Interviewer: One asparagine stands out on this target, hydrogen-bonded to the backbone of a binder loop. Its protein is a sensor histidine kinase from Bradyrhizobium, possibly just one domain, and the binder is an 89-residue minibinder.

The target sequence is: MSDDVGTVALDQYLVELCREITAASSSADQAWTIAVDADPLVIRTDLAVPLGLIVNELVTNAIQHSQPSSRGGRVQIALKTAPDRFSISVSDEGNGTPLHADTQPSGIGARMIDAFARQIDATITNGRSSAGYSVRVTVPRCADRALRT

The starting binder is: MSELEEEIDPEMRRALKLLLRRPGMGPFFKLVLEYLIERYGKEGFTVSSEKPSEEEMIRVLAIFAKEFPIFAEVLEELLEEEEEKEEKQ

Modelled complex:
């Protein structure tokens, strides 16, 4: 046992997640590239699990929104840290066309993402521009704080 | 017969099968497994080291659902979405 409290290297989790989704989403006719730019960060496992579901859904949605051509596309994940918070952003590099309302991926759903975000005191913000569509999850560092006695 | 199937609610099992069809569930399963091992020790969480079977993942995730109420709510949402699709077909 390496620690008294279970922890996860979130930056490495994001790399592993991206490798799995890239392999699952790519074919001979479609090449997906997912770039990860993550600051090193270790967080508690009980924070990492709900965050992992949120990020999984965000990345999957970005791939579905990034159907720009028959050759695939590019998604970027960034993990940035600050003394009082950290954030994960997921963005596409395509034309930023969102899925139509009647096209649904299987999965968690927007309401459940909001519920998980509230439970970990995270804020979710969205942005659309000519460069693409992005979603950012911001988590206060106090949500990761552990009590040791 | 299977003792494993008697221990898991049939609707829970169906929801977990739906969840596991999503891409990226391998890394997520590893997070859940690490969480449970830290809480309860490695004993009782024997899974194949390289590629756990669907049944192994279902059993571990069912335990996690009892520990994490929001995850149980996700499973209920998955079942509701599946039922709505079946009604529209």
């Amino acid at each position: 046992m390496s620690d008294d409290v279970g922890t996860v290297a979130l930056d490495q989790y994001l790399v592993e997640l991206c490798r799995e989704i890239t392999a699952a989403s790519s074919s001979a006719d479609q090449a997906w590239t997912i770039a990860v730019d993550a600051d090193p960060l270790v967080i508690r496992t009980d924070l990492a699990v709900p965050l992992g579901l949120i990020v999984n859904e965000l990345v999957t949605n970005a791939i579905q929104h990034s159907q720009p051509s028959s050759r695939g596309g590019r998604v970027q994940i960034a993990l940035k840290t600050a003394p009082d918070r950290f954030s994960i952003s997921v963005s596409d590099e395509g034309n930023g066309t969102p899925l139509h309302a009647d096209t649904q991926p299987s999965g968690i759903g927007a309401r459940m993402i909001d519920a998980f975000a509230r439970q970990i005191d995270a804020t979710i913000t969205n942005g659309r521009s000519s460069a693409g569509y992005s979603v950012r999850v911001t988590v206060p560092r106090c949500a990761d704080r552990a009590l040791r006695t | 017969m299977s003792e494993l199937e008697e221990e898991i609610d049939p609707e829970m099992r169906r929801a977990l099968k739906l969840l596991l069809r999503r891409p990226g569930m391998g890394p997520f399963f590893k997070l859940v497994l690490e969480y449970l091992i830290e809480r309860y020790g490695k004993e009782g969480f024997t899974v194949s080291s390289e590629k756990p079977s669907e049944e192994e993942m279902i059993r571990v995730l069912a335990i996690f659902a009892k520990e994490f109420p929001i995850f149980a709510e996700v499973l209920e949402e998955l079942l509701e979405e599946e039922e709505e699709k079946e009604e529209k077909q």

What surrounds that asparagine?

Designer: Mostly helices. The structures are all models, so every effect on binding is a prediction, not a measurement. The asparagine is target N56, which bonds to the backbone of binder P23 and G24. The binder's second helix lays F28 and L31 across a hydrophobic surface that includes target Y13, V49 and L53, while its fourth helix covers target I108, M112 and F116. Binder R22, K30 and E77 form salt bridges with target E57, E16 and R111, respectively.

Interviewer: With the starting design as the current lead, what does R39K do?

Designer: It is predicted to be neutral. Neither arginine nor lysine at this spot on the second helix holds a lasting contact with the target, and the charge is conserved. The lead is unchanged.

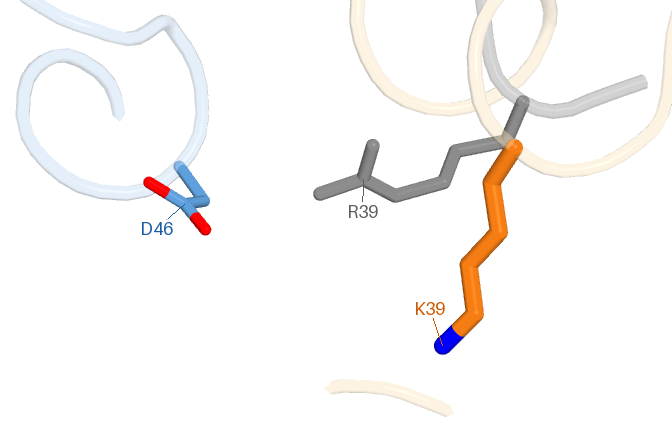
Binder R39K near target D46, with the old side chain in gray, the new one in orange and target residues in blue. These views use one predicted model apiece and draw its polar contacts as dashes; a bond that most other predictions lack is treated as absent in the text.

Interviewer: What about L78V/E81N, on the fourth helix?

Designer: Predicted affinity stays about level, so neither is kept. Both original residues only graze the target around I108. Valine does likewise, while asparagine hydrogen-bonds to the backbone of target S106 and G107. Bonding at an exposed edge may do little more than replace water.

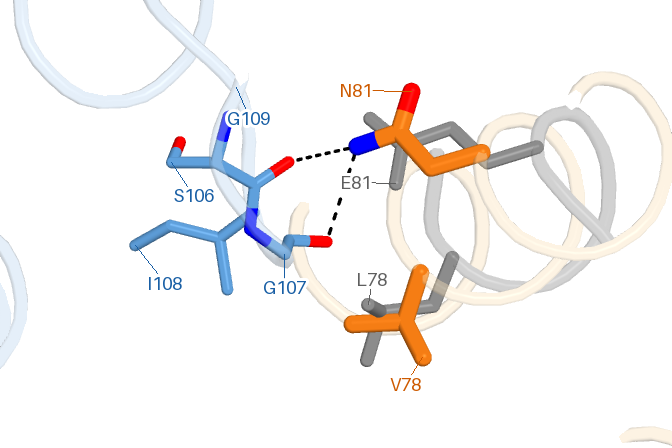
Binder L78V/E81N beside target S106, G107, I108 and G109.

Interviewer: And R22I/E81D?

Designer: This pair is computed to be neutral and is set aside. Isoleucine gives up the loop's salt bridge with target E57, and binder E77 loses its bridge to R111. Meanwhile D81 settles against target I108, and binder M25 reaches L53. The added packing may offset the lost charge pairs.

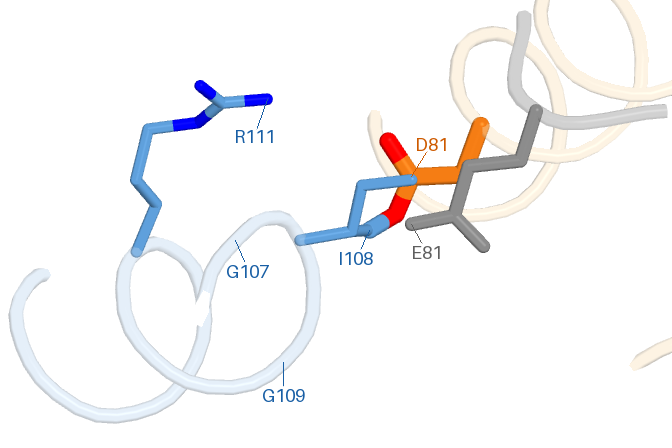
Binder E81D with target G107, I108, G109 and R111.

Interviewer: How does R22L fare alone?

Designer: Predicted affinity decreases. The salt bridge to target E57 goes, and leucine finds no lasting partner. That suggests the bridge is useful, although the previous trial indicates that its loss can be absorbed when other contacts form. Arginine stays.

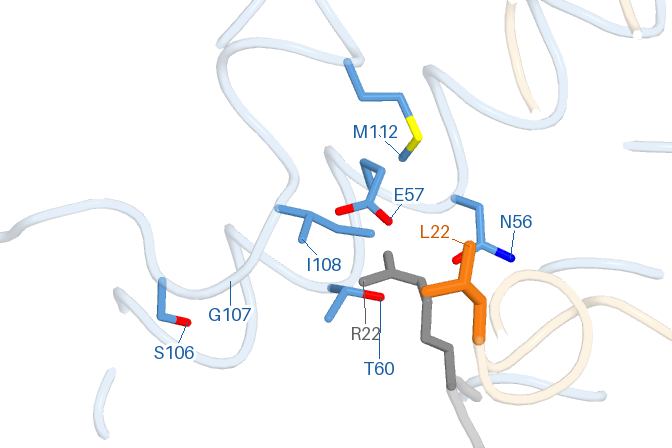
Binder R22L near target N56, E57 and T60.

Interviewer: What happens with F71I?

Designer: There is no appreciable change in predicted affinity, and the lead stands. On the fourth helix, phenylalanine rests against target L53, whereas isoleucine meets F116. Binder E38 also gains a hydrogen bond to target T45. One hydrophobic contact seems able to stand in for another here.

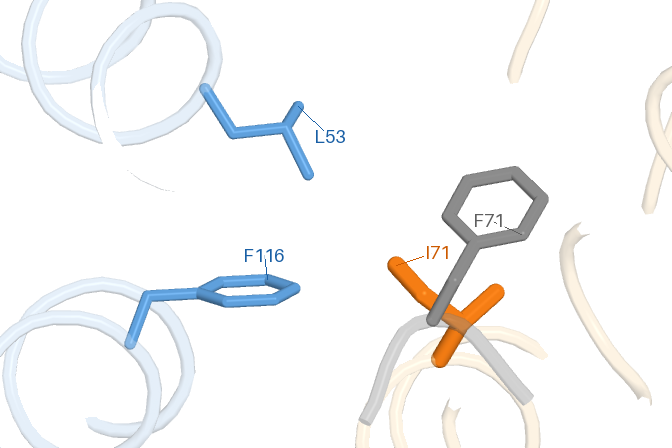
Binder F71I with target L53 and F116.

Interviewer: What does L31F/E38I do to the second helix?

Designer: The combination is predicted to be deleterious. Phenylalanine touches the same target residues as leucine: V8, Y13, A48 and V49. Isoleucine adds target V5 to the G6 contact, but binder P27 loses Y13. The larger ring may crowd a site that leucine already fills, though I can't separate that from removing the glutamate.

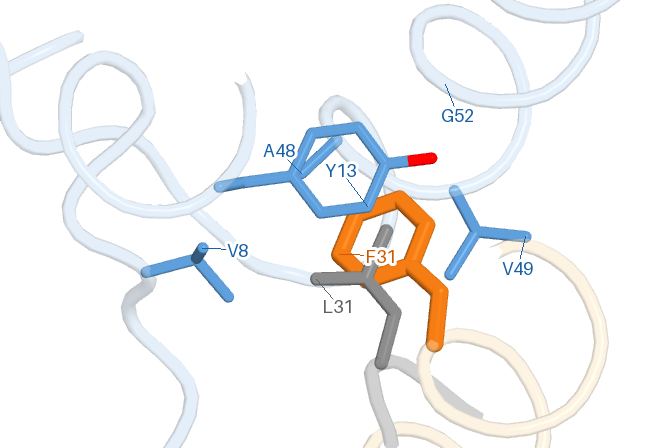
Binder L31F among target V8, Y13, A48, V49 and G52.

Interviewer: And V74Y, on the fourth helix?

Designer: Predicted affinity increases, and this becomes the current lead. Tyrosine keeps valine's contacts with target I108 and M112 and adds a hydrogen bond to E57. Its chemistry seems to suit this boundary: the ring covers hydrophobic side chains, while the hydroxyl reaches a carboxylate that valine cannot engage.

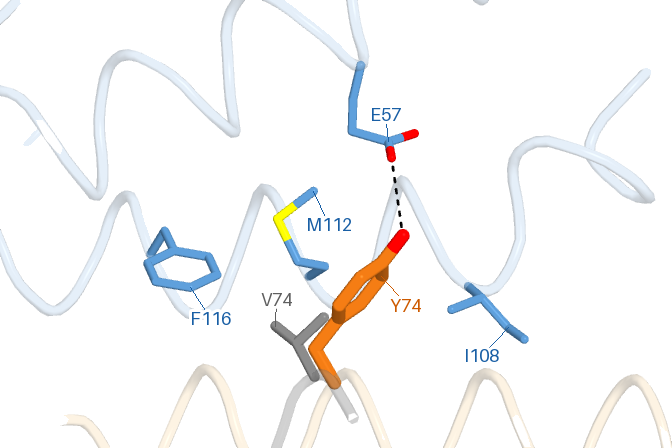
Binder V74Y with target E57, I108, M112 and F116.

Interviewer: With Y74 in place, what comes of F28M/E81Y?

Designer: The predicted effect is neutral, so both are dropped. Methionine keeps target L53 but loses V49, and tyrosine lies against I108 as the glutamate does in the lead. Nearby contacts are traded: binder F64 gains target L53 and I70 gains M112, while M25 loses N56 and E77 loses I108. These exchanges appear to balance.

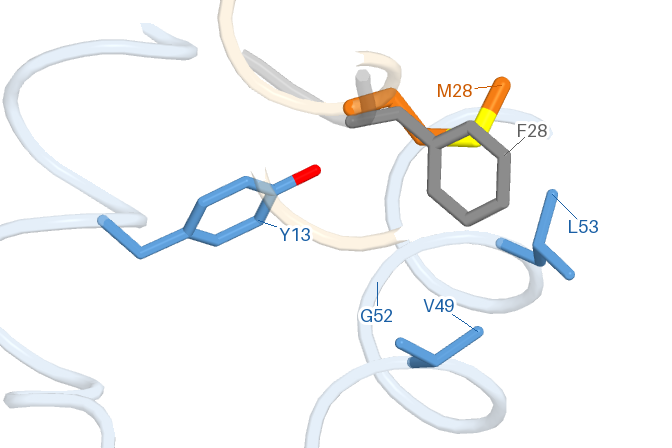
Binder F28M near target Y13, V49, G52 and L53.

Interviewer: How about F71A/Y74N?

Designer: That is computed to be unfavorable. Asparagine retains target M112 but loses I108 and the bond to E57. Alanine touches F116 instead of L53, and binder I70 loses F116. Removing both rings probably leaves this face underfilled, and a polar group at 74 may need tyrosine's reach. The lead keeps its aromatics.

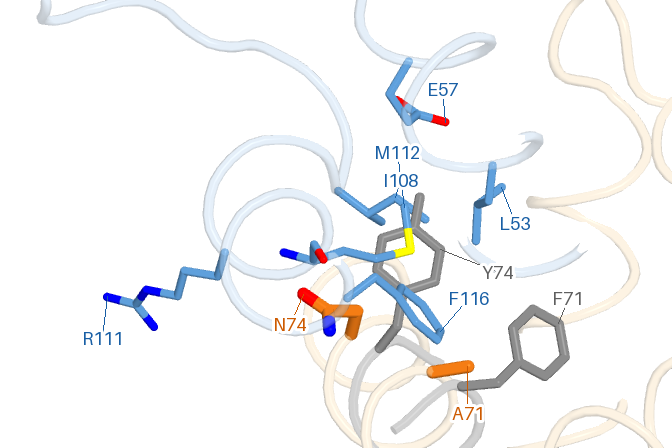
Binder F71A/Y74N facing target L53, E57, I108, R111, M112 and F116.

Interviewer: What about G26R/P27Q, at the start of the second helix?

Designer: The pair is predicted to be beneficial and joins Y74 in the current lead. Glutamine preserves proline's contacts with target Y13, E16, L17 and E20, and hydrogen-bonds to E20 through both backbone and side chain. Arginine keeps glycine's backbone bond to E20, and binder M25 gains target L53.

Interviewer: Why might that matter?

Designer: The first turn of a helix has free backbone NH groups that suit a carboxylate, and proline lacks that hydrogen. Glutamine plausibly completes a cradle for target E20. Arginine could help through charge or helix stability, so neither substitution gets sole credit.

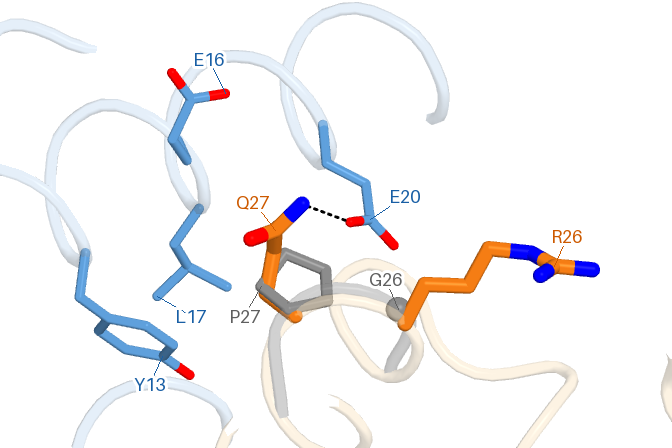
Binder G26R/P27Q beside target Y13, E16, L17 and E20.

Interviewer: What is the outcome for Y35E/F68D?

Designer: Predicted affinity decreases, and the lead holds. Binder Y35 normally covers target T45, D46, V49 and L147, and loop residue F68 lies along L147, R148 and T149. With acids there, the binder sits differently: E35 bonds to the backbone of target T7, and D68 to Q119. Binder G24 loses its backbone bonds to E20 and N56. Despite the new polar contacts, the aromatics seem better at keeping the binder seated.

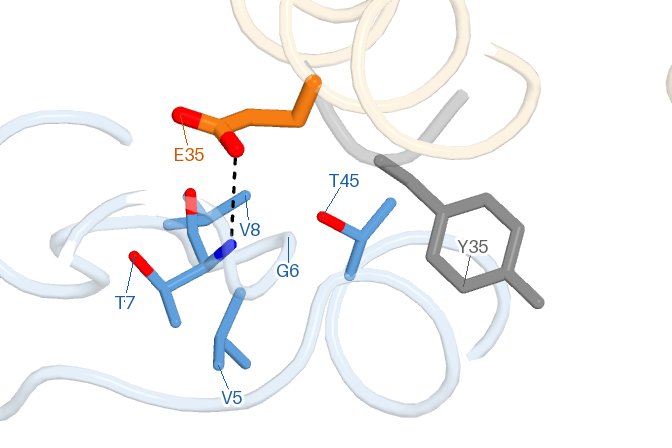
Binder Y35E near target V5, G6, T7, V8 and T45, with the old binder laid onto the new pose.

Interviewer: And the charge reversal E73R?

Designer: It is computed to be unfavorable and is discarded. This fourth-helix glutamate only brushes target M112, and arginine has no persistent partner. Binder M25 also loses target L53. The local contacts explain little, though this helix may tolerate positive charge poorly because it faces target R111.

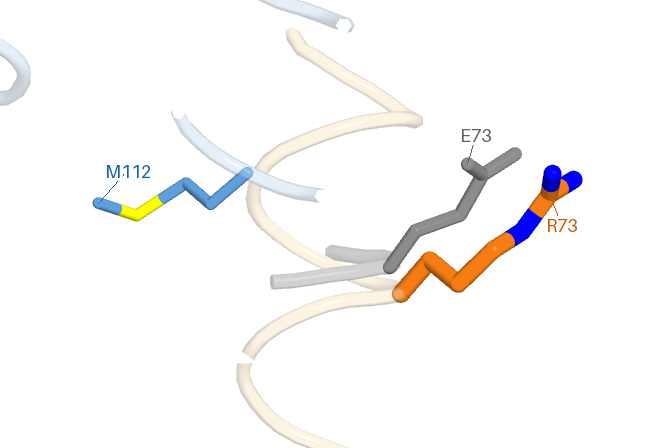
Binder E73R near target M112.

Interviewer: Back in the loop, what does P23W/G24Q do?

Designer: The prediction is deleterious, so the loop stays as it is. Tryptophan spreads over target L53, N56, E57 and M112 and hydrogen-bonds to E57, while glutamine touches E20, I21 and A24. But the backbone bonds from these positions to N56 and E20 disappear, as does the side-chain bond from binder Q27 to E20. Proline and glycine probably permit a turn that the added bulk disrupts.

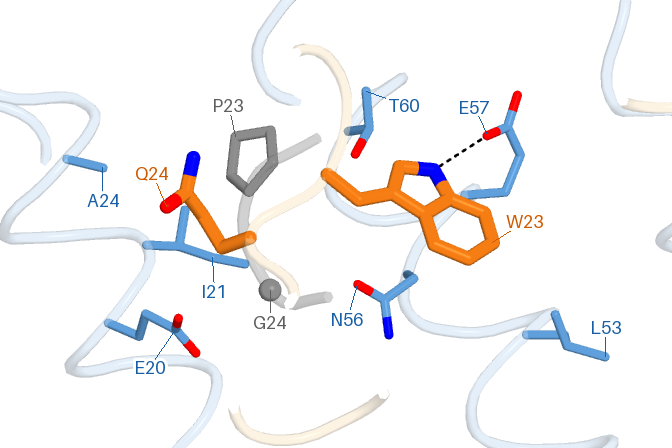
Binder P23W/G24Q among target E20, I21, A24, L53, N56, E57 and T60.

Interviewer: How does R26K/E77K compare with the lead?

Designer: Predicted affinity decreases sharply, and neither is adopted. K26 preserves the backbone bond to target E20. K77 touches I108 but gives up M112 and the salt bridge with R111. That bridge also vanishes in the neutral R22I/E81D trial, so I suspect repulsion between lysine and R111 adds to the cost, though neither substitution is tested alone.

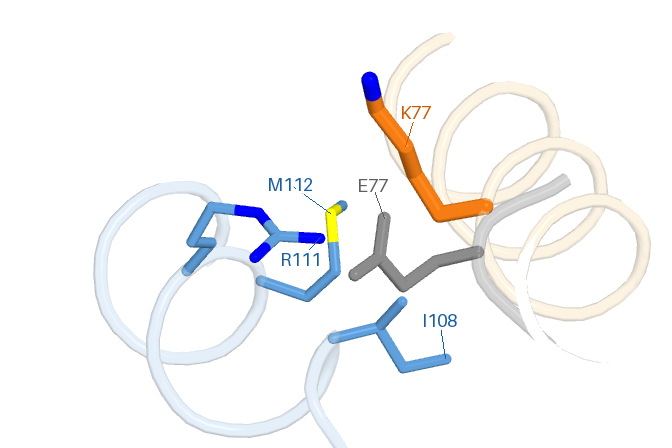
Binder E77K with target I108, R111 and M112.

Interviewer: And G24R/F71W?

Designer: It is predicted to be strongly deleterious, and the lead is retained. The variant has no reliable placement on the target, so its contacts can't be interpreted. In the lead, G24 bonds through its backbone to target E20 and N56, and F71 lightly touches L53 and F116. Arginine may not fit the turn, or tryptophan may be too bulky.

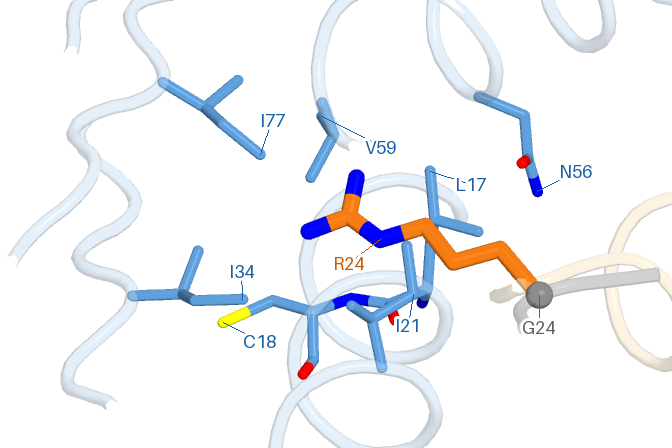
Binder G24R near target L17, C18, I21, N56 and V59, with the variant laid onto the earlier design's pose.

Interviewer: What about I70V/E73D, which shortens both side chains?

Designer: This is computed to be favorable, and it becomes the current lead. Valine keeps target A115 and F116 while exchanging Q119 for M112, a more hydrophobic partner. Aspartate retains the negative charge with no lasting target contact. Smaller side chains may let the fourth helix sit more snugly, but their shares are unresolved.

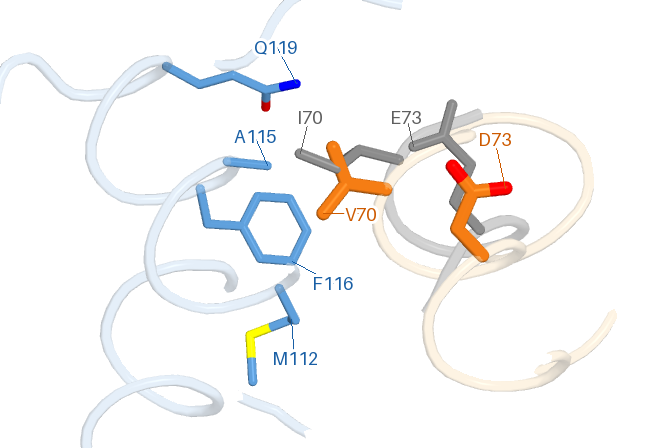
Binder I70V/E73D beside target M112, A115, F116 and Q119.

Interviewer: From there, what does F68I/V70L do?

Designer: It brings a decrease in predicted affinity. Leucine meets the same target residues as valine, but isoleucine loses the ring's contact with target L147, and binder M25 loses L53. Losing F68 may be the cost, consistent with Y35E/F68D, although leucine could also fit less well.

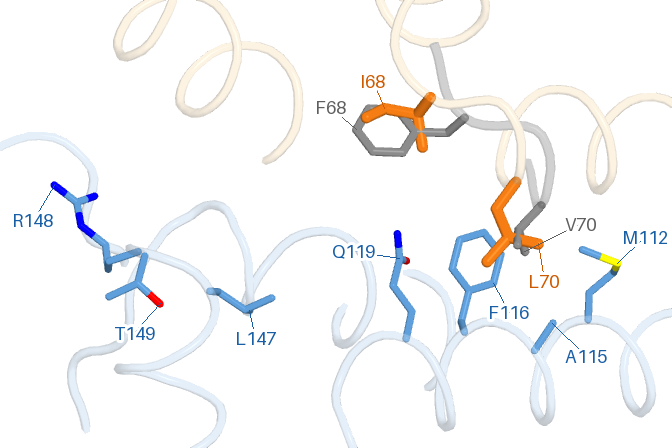
Binder F68I/V70L near target M112, A115, F116, Q119, L147, R148 and T149.

Interviewer: Which design comes out best overall?

Designer: The one carrying G26R/P27Q/I70V/E73D/V74Y. Its predicted affinity is far above that of the start, and its interface is modeled with confidence.

Its sequence is: MSELEEEIDPEMRRALKLLLRRPGMRQFFKLVLEYLIERYGKEGFTVSSEKPSEEEMIRVLAIFAKEFPVFADYLEELLEEEEEKEEKQ

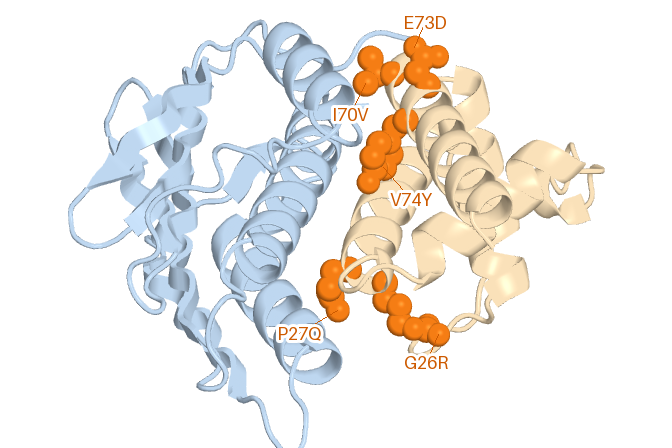
The final complex, with the target in pale blue, the binder in pale orange and side chains that differ from the start as orange spheres.

Interviewer: So what does this target want from a binder?

Designer: The predictions favor a compact turn, with binder P23 and G24, leading into a helix whose backbone and Q27 side chain hydrogen-bond to target E20, while G24 also holds N56. They favor hydrophobic cover along that helix: F28 over target V49 and L53, L31 beside V8 and Y13, and aromatic Y35 joining the loop's F68 at L147.

On the fourth helix, they favor a small hydrophobic residue at 70, a moderately large one at 71, and tyrosine at 74, spanning target I108, M112 and E57. Binder R22 complements target E57 and binder E77 complements R111, with an acid preferred at 73. Positions 39, 78 and 81 appear tolerant of the substitutions tried.

The predictions disfavor bulk in the turn, positive charge at 73 or 77, and stripping the rings from 35, 68 or 74. Much of that rests on paired substitutions, so it is firmer for regions than for single positions.